# Tuning a minibinder against OsmC

The starting design was a helical minibinder of 66 residues, and it had no reliably modelled position on its target, the bacterial osmotically inducible protein OsmC. All the structures and outcomes described here were predicted by computation, and none was measured in an experiment.

Target sequence: MKLFEGNSLKGKVGVYPLTAENLLRIGLALCTYLKLQKGMGEPLLAAKDLNFVTLSISLGFMAGGGNVLREGADVKLKWEPHGEEGRLLIEGMEEYEIKMVESIMFSRYNMPRAEGEEVGKIWIQDSSL

Starting binder: MALDLDEGLRRFAERVAASGPDDEEEVRRVVSEAERAAREIEKHGVSPEERDEMLRILFHAFVPRR

The predicted pose of the binder on its target:
């Protein structure tokens, strides 16, 4: 099953594939991929702006135990609005990596979830730099 | 059972002030970003269960980097 064209996902906010449920699953799958396939003990994701799309993905990423930064992670989310629609880009990943995330997302594998203090964090802003 | 947005934001603000950034301006910024994010969740008609899950994660997770 295919959601992404290359590293981007198009749609209308709130309508499949940009529903909260699907975006949460994308975030969880992305965290799972980075943790298990890339060997990142503490996965990191950058989301400069937190709109419905990037927020929903970020929350899913945190549910997997990953941390979200405003900047400074190799993998980053970017939302490009176009009226009532737009395009989500996952920068810092190649097309084959996006396909692996999709494979995890659509597989019957149980994506590990963090609990309690292990749930990831969003770092809003550091005024010192 | 269902999260009250105003009460959730109030409790979040208290937690950030107690254990988060050193200065009041940064605390205010963090709380303002969380409020904006929470209102985005409310605007898009998510299910009650998804709303509560997203808000719970959001209010647990917002911490400024220092």
């Amino acid at each position: 099953m295919k959601l992404f064209e290359g590293n981007s996902l198009k749609g209308k906010v709130g309508v499949y594939p940009l529903t909260a449920e699907n975006l949460l699953r994308i975030g969880l799958a992305l965290c799972t991929y980075l943790k298990l396939q890339k060997g990142m003990g503490e996965p990191l994701l950058a989301a400069k702006d937190l709109n419905f799309v990037t927020l929903s993905i970020s929350l899913g990423f945190m549910a997997g135990g990953g941390n979200v930064l405003r900047e400074g992670a190799d993998v980053k989310l970017k939302w490009e609005p176009h009226g009532e629609e737009g395009r989500l880009l996952i920068e810092g990943m190649e097309e084959y990596e996006i396909k692996m995330v999709e494979s995890i997302m659509f597989s019957r594998y149980n994506m590990p979830r963090a609990e309690g203090e292990e749930v990831g964090k969003i770092w809003i802003q550091d005024s010192s730099l | 059972m269902a999260l009250d947005l105003d009460e959730g934001l109030r409790r979040f603000a208290e937690r950030v002030a107690a254990s988060g950034p050193d200065d009041e301006e940064e605390v205010r910024r963090v709380v303002s970003e969380a409020e904006r994010a929470a209102r985005e969740i409310e605007k898009h008609g998510v299910s009650p269960e998804e709303r509560d899950e997203m808000l719970r994660i959001l209010f647990h997770a917002f911490v400024p980097r220092r």

Each candidate was made from the best design so far, called the parent, and compared with it. Mutations were always in the binder.

## Helix 3 and its surroundings

The first candidate, F62M, was predicted to destabilize the complex. It replaced an aromatic ring with a flexible side chain in the loop after helix 3. Neither version had a dependable placement on OsmC, so contacts could not explain the difference.

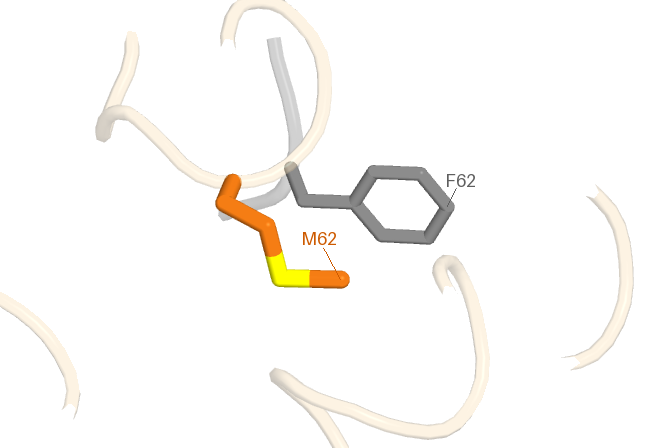
F62M, with the parent overlaid on the candidate's pose, the old side chain gray and the new one orange; target residues, blue in close-ups, are too distant to appear. In every panel, a dashed line is a polar contact in that particular model; the text goes by what most predictions agree on, which may be fewer bonds.

A37E/H60Y was also predicted to be destabilizing. It added a negative charge to helix 2 and a larger ring to helix 3, but the binding position stayed unresolved. The starting design remained the parent.

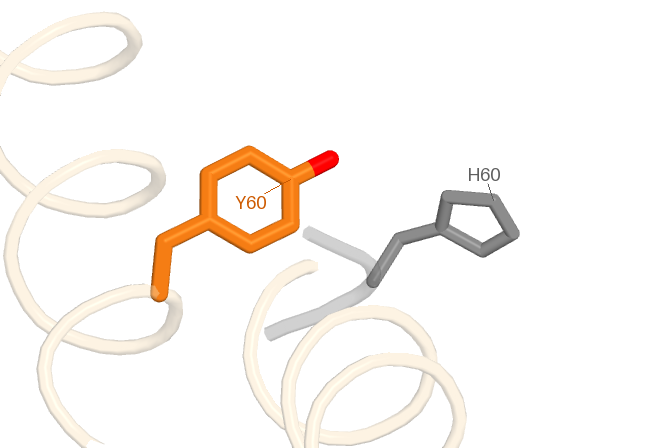
H60Y, with the parent overlaid on the candidate's pose and no target residue near enough to draw.

V46L/E50I was predicted to stabilize the complex greatly, and it became the parent. The binder now had a well-defined seat. Its L46, in the loop before helix 3, rested against target A20 and F52, while its I50, on that helix, lay against target E21. A glutamate at position 50 would probably be repelled by E21, whereas isoleucine could cover the nonpolar part of that side chain. This candidate alone could not divide the credit between the mutations.

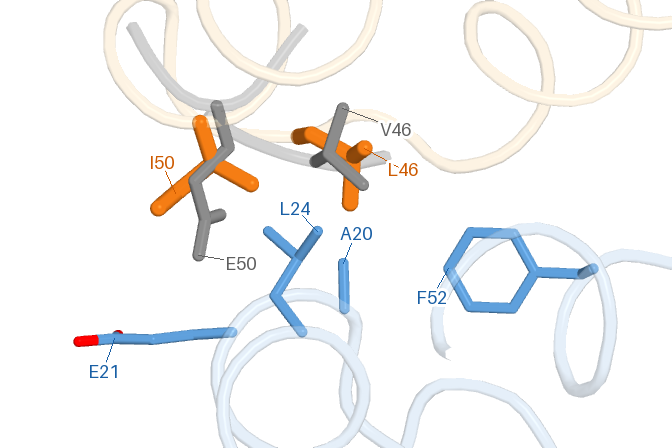
V46L and E50I beside target A20, E21, L24 and F52.

## Along the faces of helices 2 and 3

With A61Y, the prediction was a less stable complex. In the parent, A61 at the end of helix 3 touched target M62 and made a backbone hydrogen bond with target I122. Tyrosine kept neither interaction and only grazed I122. Binder M54 and L58 also lost their contacts with target A20 and L59, respectively, although binder R36 gained a hydrogen bond to the backbone of target L50. The ring was probably too bulky for a spot where the two main chains came close.

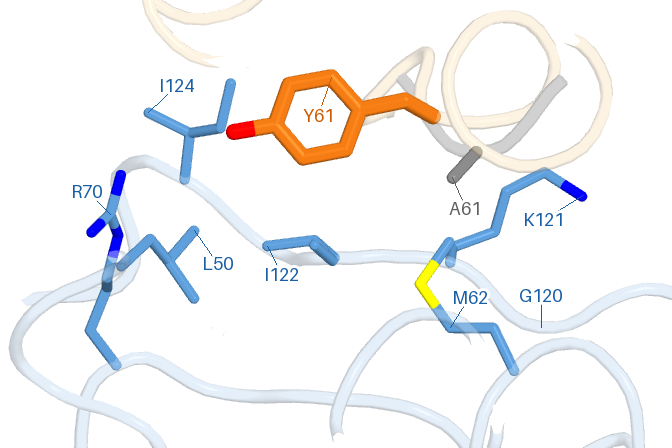
A61Y among target residues including M62, G120, K121 and I122.

E53Q left predicted stability essentially unchanged and was not kept. On helix 3, E53 had formed a salt bridge with target R113, while the neutral glutamine merely brushed target L24. Elsewhere, binder R29 gained a hydrogen bond to target Q125, and binder I57 lost contact with target M62. Either the salt bridge contributed little or these changes offset one another.

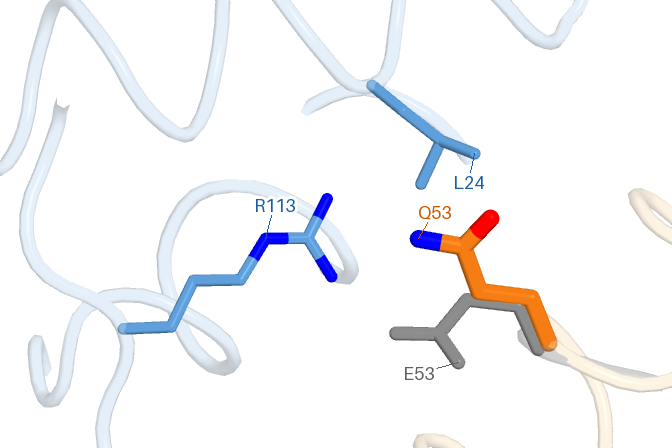
E53Q with target L24 and R113.

A37I/A61L was predicted to destabilize the complex severely. The parent's A37, on helix 2, sat against target L55, and its A61 met target M62 and I122. With both alanines enlarged, the binder could no longer be placed reliably. Crowding was a plausible cause, though either mutation or both could have been responsible.

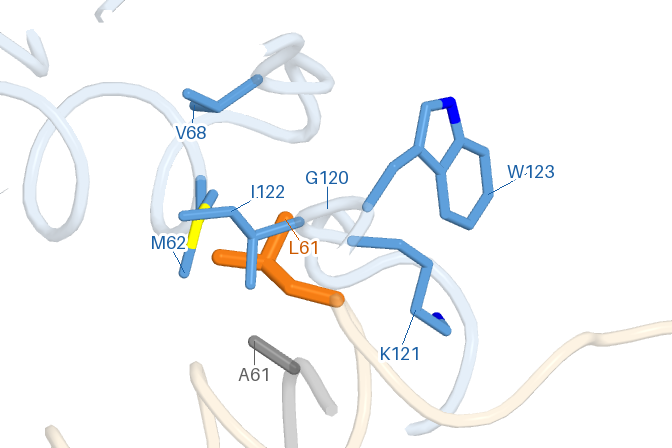
A61L overlaid on the parent's pose, near target M62, G120, K121 and I122.

For E40Y/I57Q, the predicted loss of stability was again large. Binder E40 on helix 2 had leaned on target F52 and L55, and binder I57 on helix 3 had covered target L59 and M62. The candidate had no clear binding position. A polar amide would suit that greasy patch poorly, and tyrosine may have been awkward to fit, but the effects were not separated.

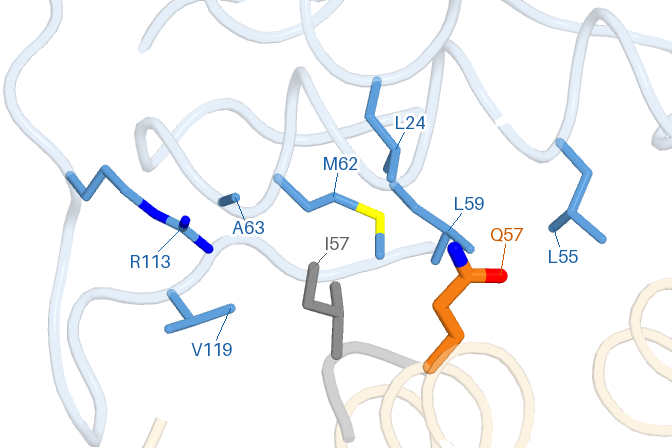
I57Q overlaid on the parent's pose, with target residues including L59, M62 and A63.

A37E/H44W, both on helix 2, was predicted to destabilize the complex. Binder E37 still touched target L55, and W44 reached L55 while keeping the histidine's contact with target F52. Binder I57 also picked up target A63. However, binder E40 lost target F52 and L55, and binder M54 lost target A20. The larger ring may have displaced useful packing, or the new charge may have sat badly beside a leucine.

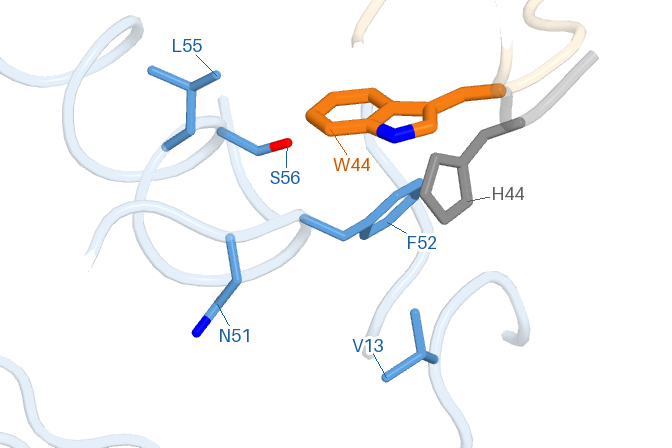
H44W with target V13, N51, F52, L55 and S56.

## The patch around target A20 and F52

I50Q brought a large predicted destabilization. The binder's isoleucine had lain against target E21, whereas glutamine contacted target A20, and binder M54 lost its own contact with A20. Since glutamine is neutral, avoiding a negative charge here was apparently not enough. The position seemed to need a hydrophobic side chain.

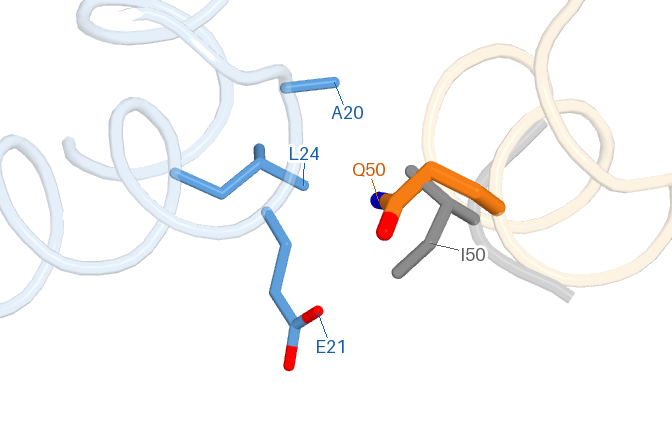
I50Q beside target A20, E21 and L24.

E33R/M54Q was predicted to make the complex far less stable. In the parent, E33 on helix 2 formed a salt bridge with target R70 and touched target I124, while M54 on helix 3 nestled among target A20, L24, S56 and L59. The candidate had no dependable placement. Both mutations offered a possible explanation, since one put a positive charge near an arginine and the other put an amide into a mostly nonpolar pocket.

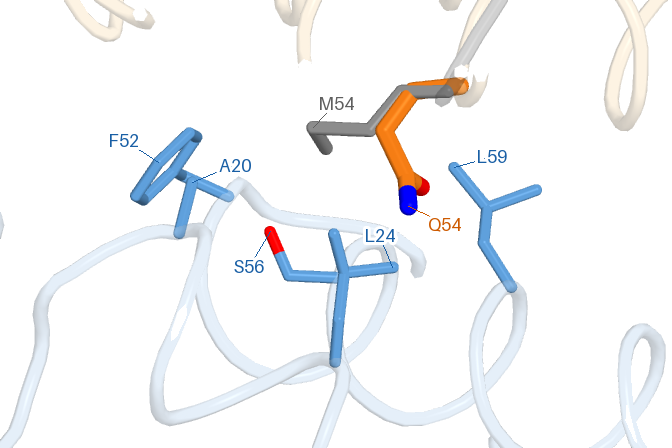
M54Q overlaid on the parent's pose, among target A20, L24, F52, S56 and L59.

L46F sharply destabilized the predicted complex. The binder's leucine had fitted against target A20 and F52, but with phenylalanine the binding position became uncertain. Both side chains are hydrophobic, so the likely problem was the size and shape of the rigid ring.

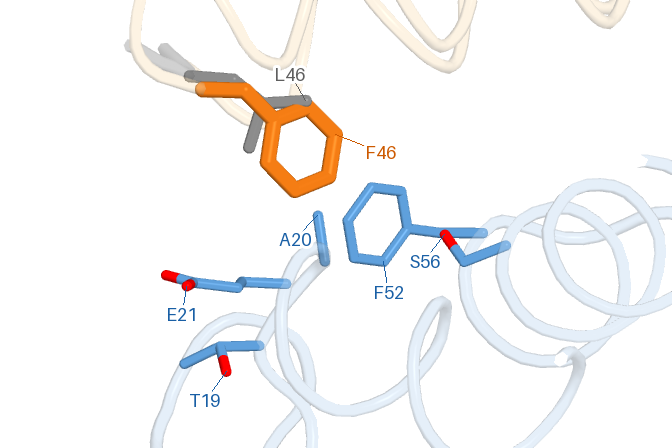
L46F overlaid on the parent's pose, near target T19, A20, E21, F52 and S56.

L46V restored the starting residue and was predicted to destabilize the complex. Valine still reached target A20 and F52, though probably less snugly, and binder E33 lost contact with target I124. This candidate differed from the starting design only by E50I, which helped untangle the earlier pair: E50I was sufficient for a defined pose, and leucine at position 46 added a further predicted benefit.

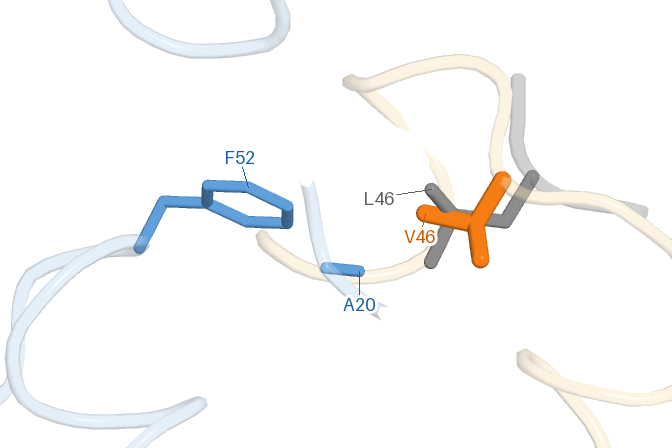
L46V with target A20 and F52.

The prediction for E33R/L46A was likewise a loss of stability. Binder R33 stayed against target I124 but lacked the salt bridge to target R70, while A46 lost target F52 and scarcely reached target A20. Binder H44 and I50 gained contacts with target V13 and A20, respectively, but other packing disappeared, as did the backbone bond between binder A61 and target I122. Alanine was plausibly too short, although the charge reversal could have shared the blame.

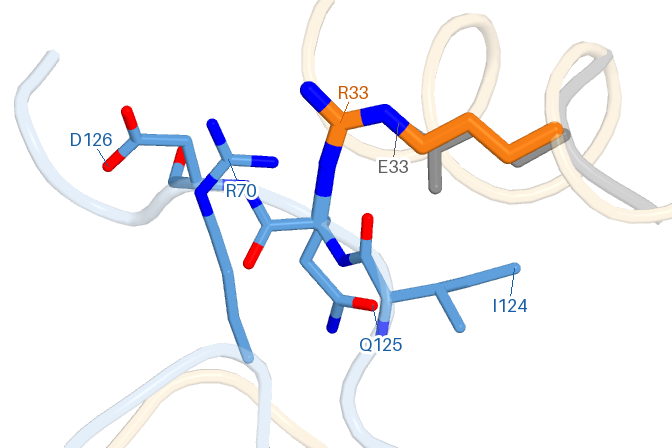
E33R with target R70, I124, Q125 and D126.

## The target strand and the helix carrying L55

A61G was predicted to stabilize the complex, and it joined V46L/E50I in the new parent. Glycine gave up alanine's contact with target M62 but kept the backbone hydrogen bond to target I122. Binder H60 gained a hydrogen bond to the backbone of target V119, and binder F62 settled against target L50. Meanwhile, binder E40 and L58 lost their contacts with target L55 and L59, respectively.

Glycine usually costs a helix some stability, but at this helix end its small size and flexibility may have let the chain fit the target strand better. That reading also agreed with the results for tyrosine and for the pair containing leucine at this position.

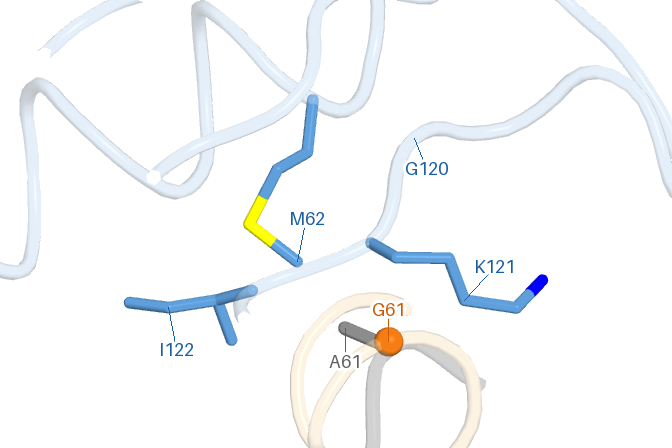
A61G beside target M62, G120, K121 and I122.

A37L was predicted to be strongly destabilizing. Where alanine had touched target L55, leucine met target A20, F52 and S56, and the binder moved on the surface. The contacts of binder E33 with target I124, H60 with target V119, and F62 with target L50 were lost. This single mutation suggested that there was little room at position 37, consistent with every earlier pair that had enlarged it.

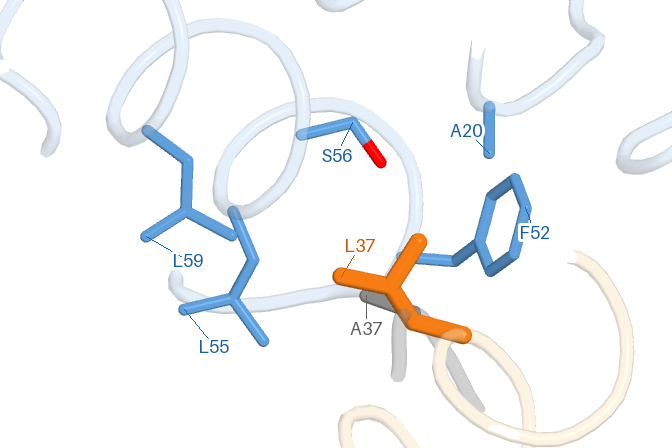
A37L, with the parent overlaid on the candidate's pose, near target A20, F52, L55, S56 and L59.

With M54V, predicted stability fell steeply. Methionine had spanned target A20, L24, S56 and L59, but valine reached only L59. The binder changed position, its L46 leaving target A20 and F52 and its E33 leaving target I124. Binder E26 gained a salt bridge with target R70, but binder D22 and E33 ended up near the like charges of target D126 and D49, respectively. A short, branched side chain apparently could not replace methionine's long, flexible one.

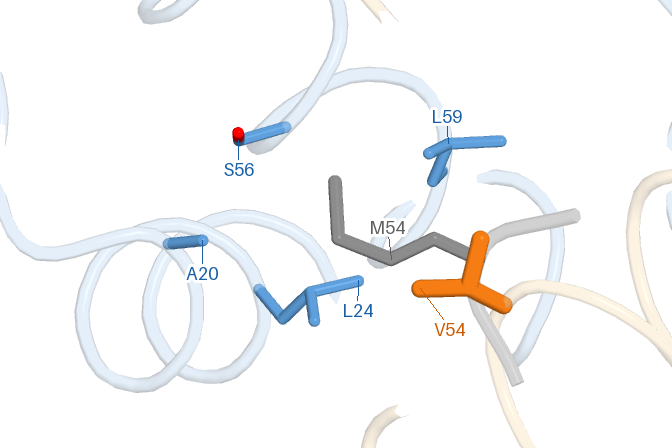
M54V with target A20, L24, S56 and L59.

## Helix 2 and the binder's tail

E40Q made no appreciable difference to predicted stability, so the parent kept its glutamate. That residue had rested on target F52, whereas glutamine hydrogen-bonded to the backbone of target L50 and F52 and touched target N51. Binder H60 lost its bond to target V119. New hydrogen bonds often just replace bonds to water, which may have limited their value here.

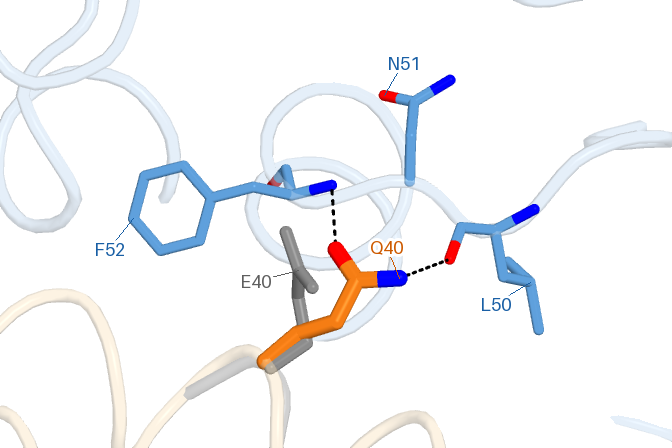
E40Q with target L50, N51 and F52.

E26T/V63Q was predicted to stabilize the complex, and both mutations were kept. On helix 2, binder T26 formed a hydrogen bond with target Q125, which the glutamate had simply lain against. In the tail, binder Q63 retained valine's contacts with target K121 and W123, along with its backbone hydrogen bonds to target I122 and I124. The new bond may have helped, or glutamine may have suited a partly exposed site, but neither mutation was tried alone.

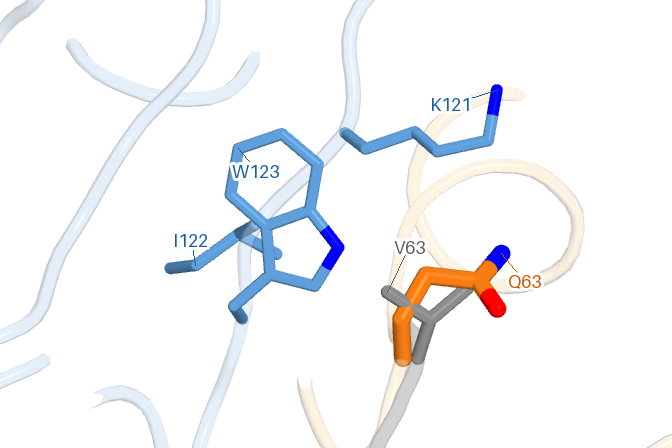
V63Q beside target K121, I122 and W123.

## The whole interface

The best design overall carried E26T/V46L/E50I/A61G/V63Q and was predicted to form a far more stable complex than the starting design, with a well-defined interface.

Final binder: MALDLDEGLRRFAERVAASGPDDEETVRRVVSEAERAAREIEKHGLSPEIRDEMLRILFHGFQPRR

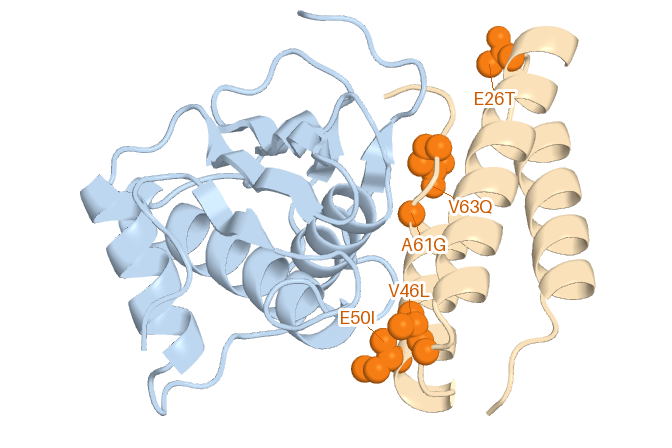
The final complex, with OsmC pale blue, the binder pale orange and the side chains that differ from the start shown as orange spheres.

Against OsmC, the predictions favored closely fitted hydrophobic side chains at the heart of the interface. These were binder L46 against target A20 and F52, binder I50 against target E21, and binder M54 reaching among target A20, L24, S56 and L59. Binder I57 extended this surface over target L59 and M62, though it was only changed as part of a pair. Small residues were favored where the chains came close: alanine at binder position 37, facing target L55, and glycine at 61, beside target I122.

The favored design also ran its tail along target I122 to Q125 through backbone hydrogen bonds, with binder F62 against target L50, I122 and I124, and binder R66 paired with target D126. Neutral polar residues at binder positions 26 and 63 were favored together, while positions 40 and 53 accepted glutamate or glutamine about equally.

The predictions argued against extra bulk at binder positions 37 and 61, a ring or a shorter side chain at 46, a polar or acidic residue at 50, and a short, branched one at 54. Hydrophobic side chains were favored only where their size and shape suited the site.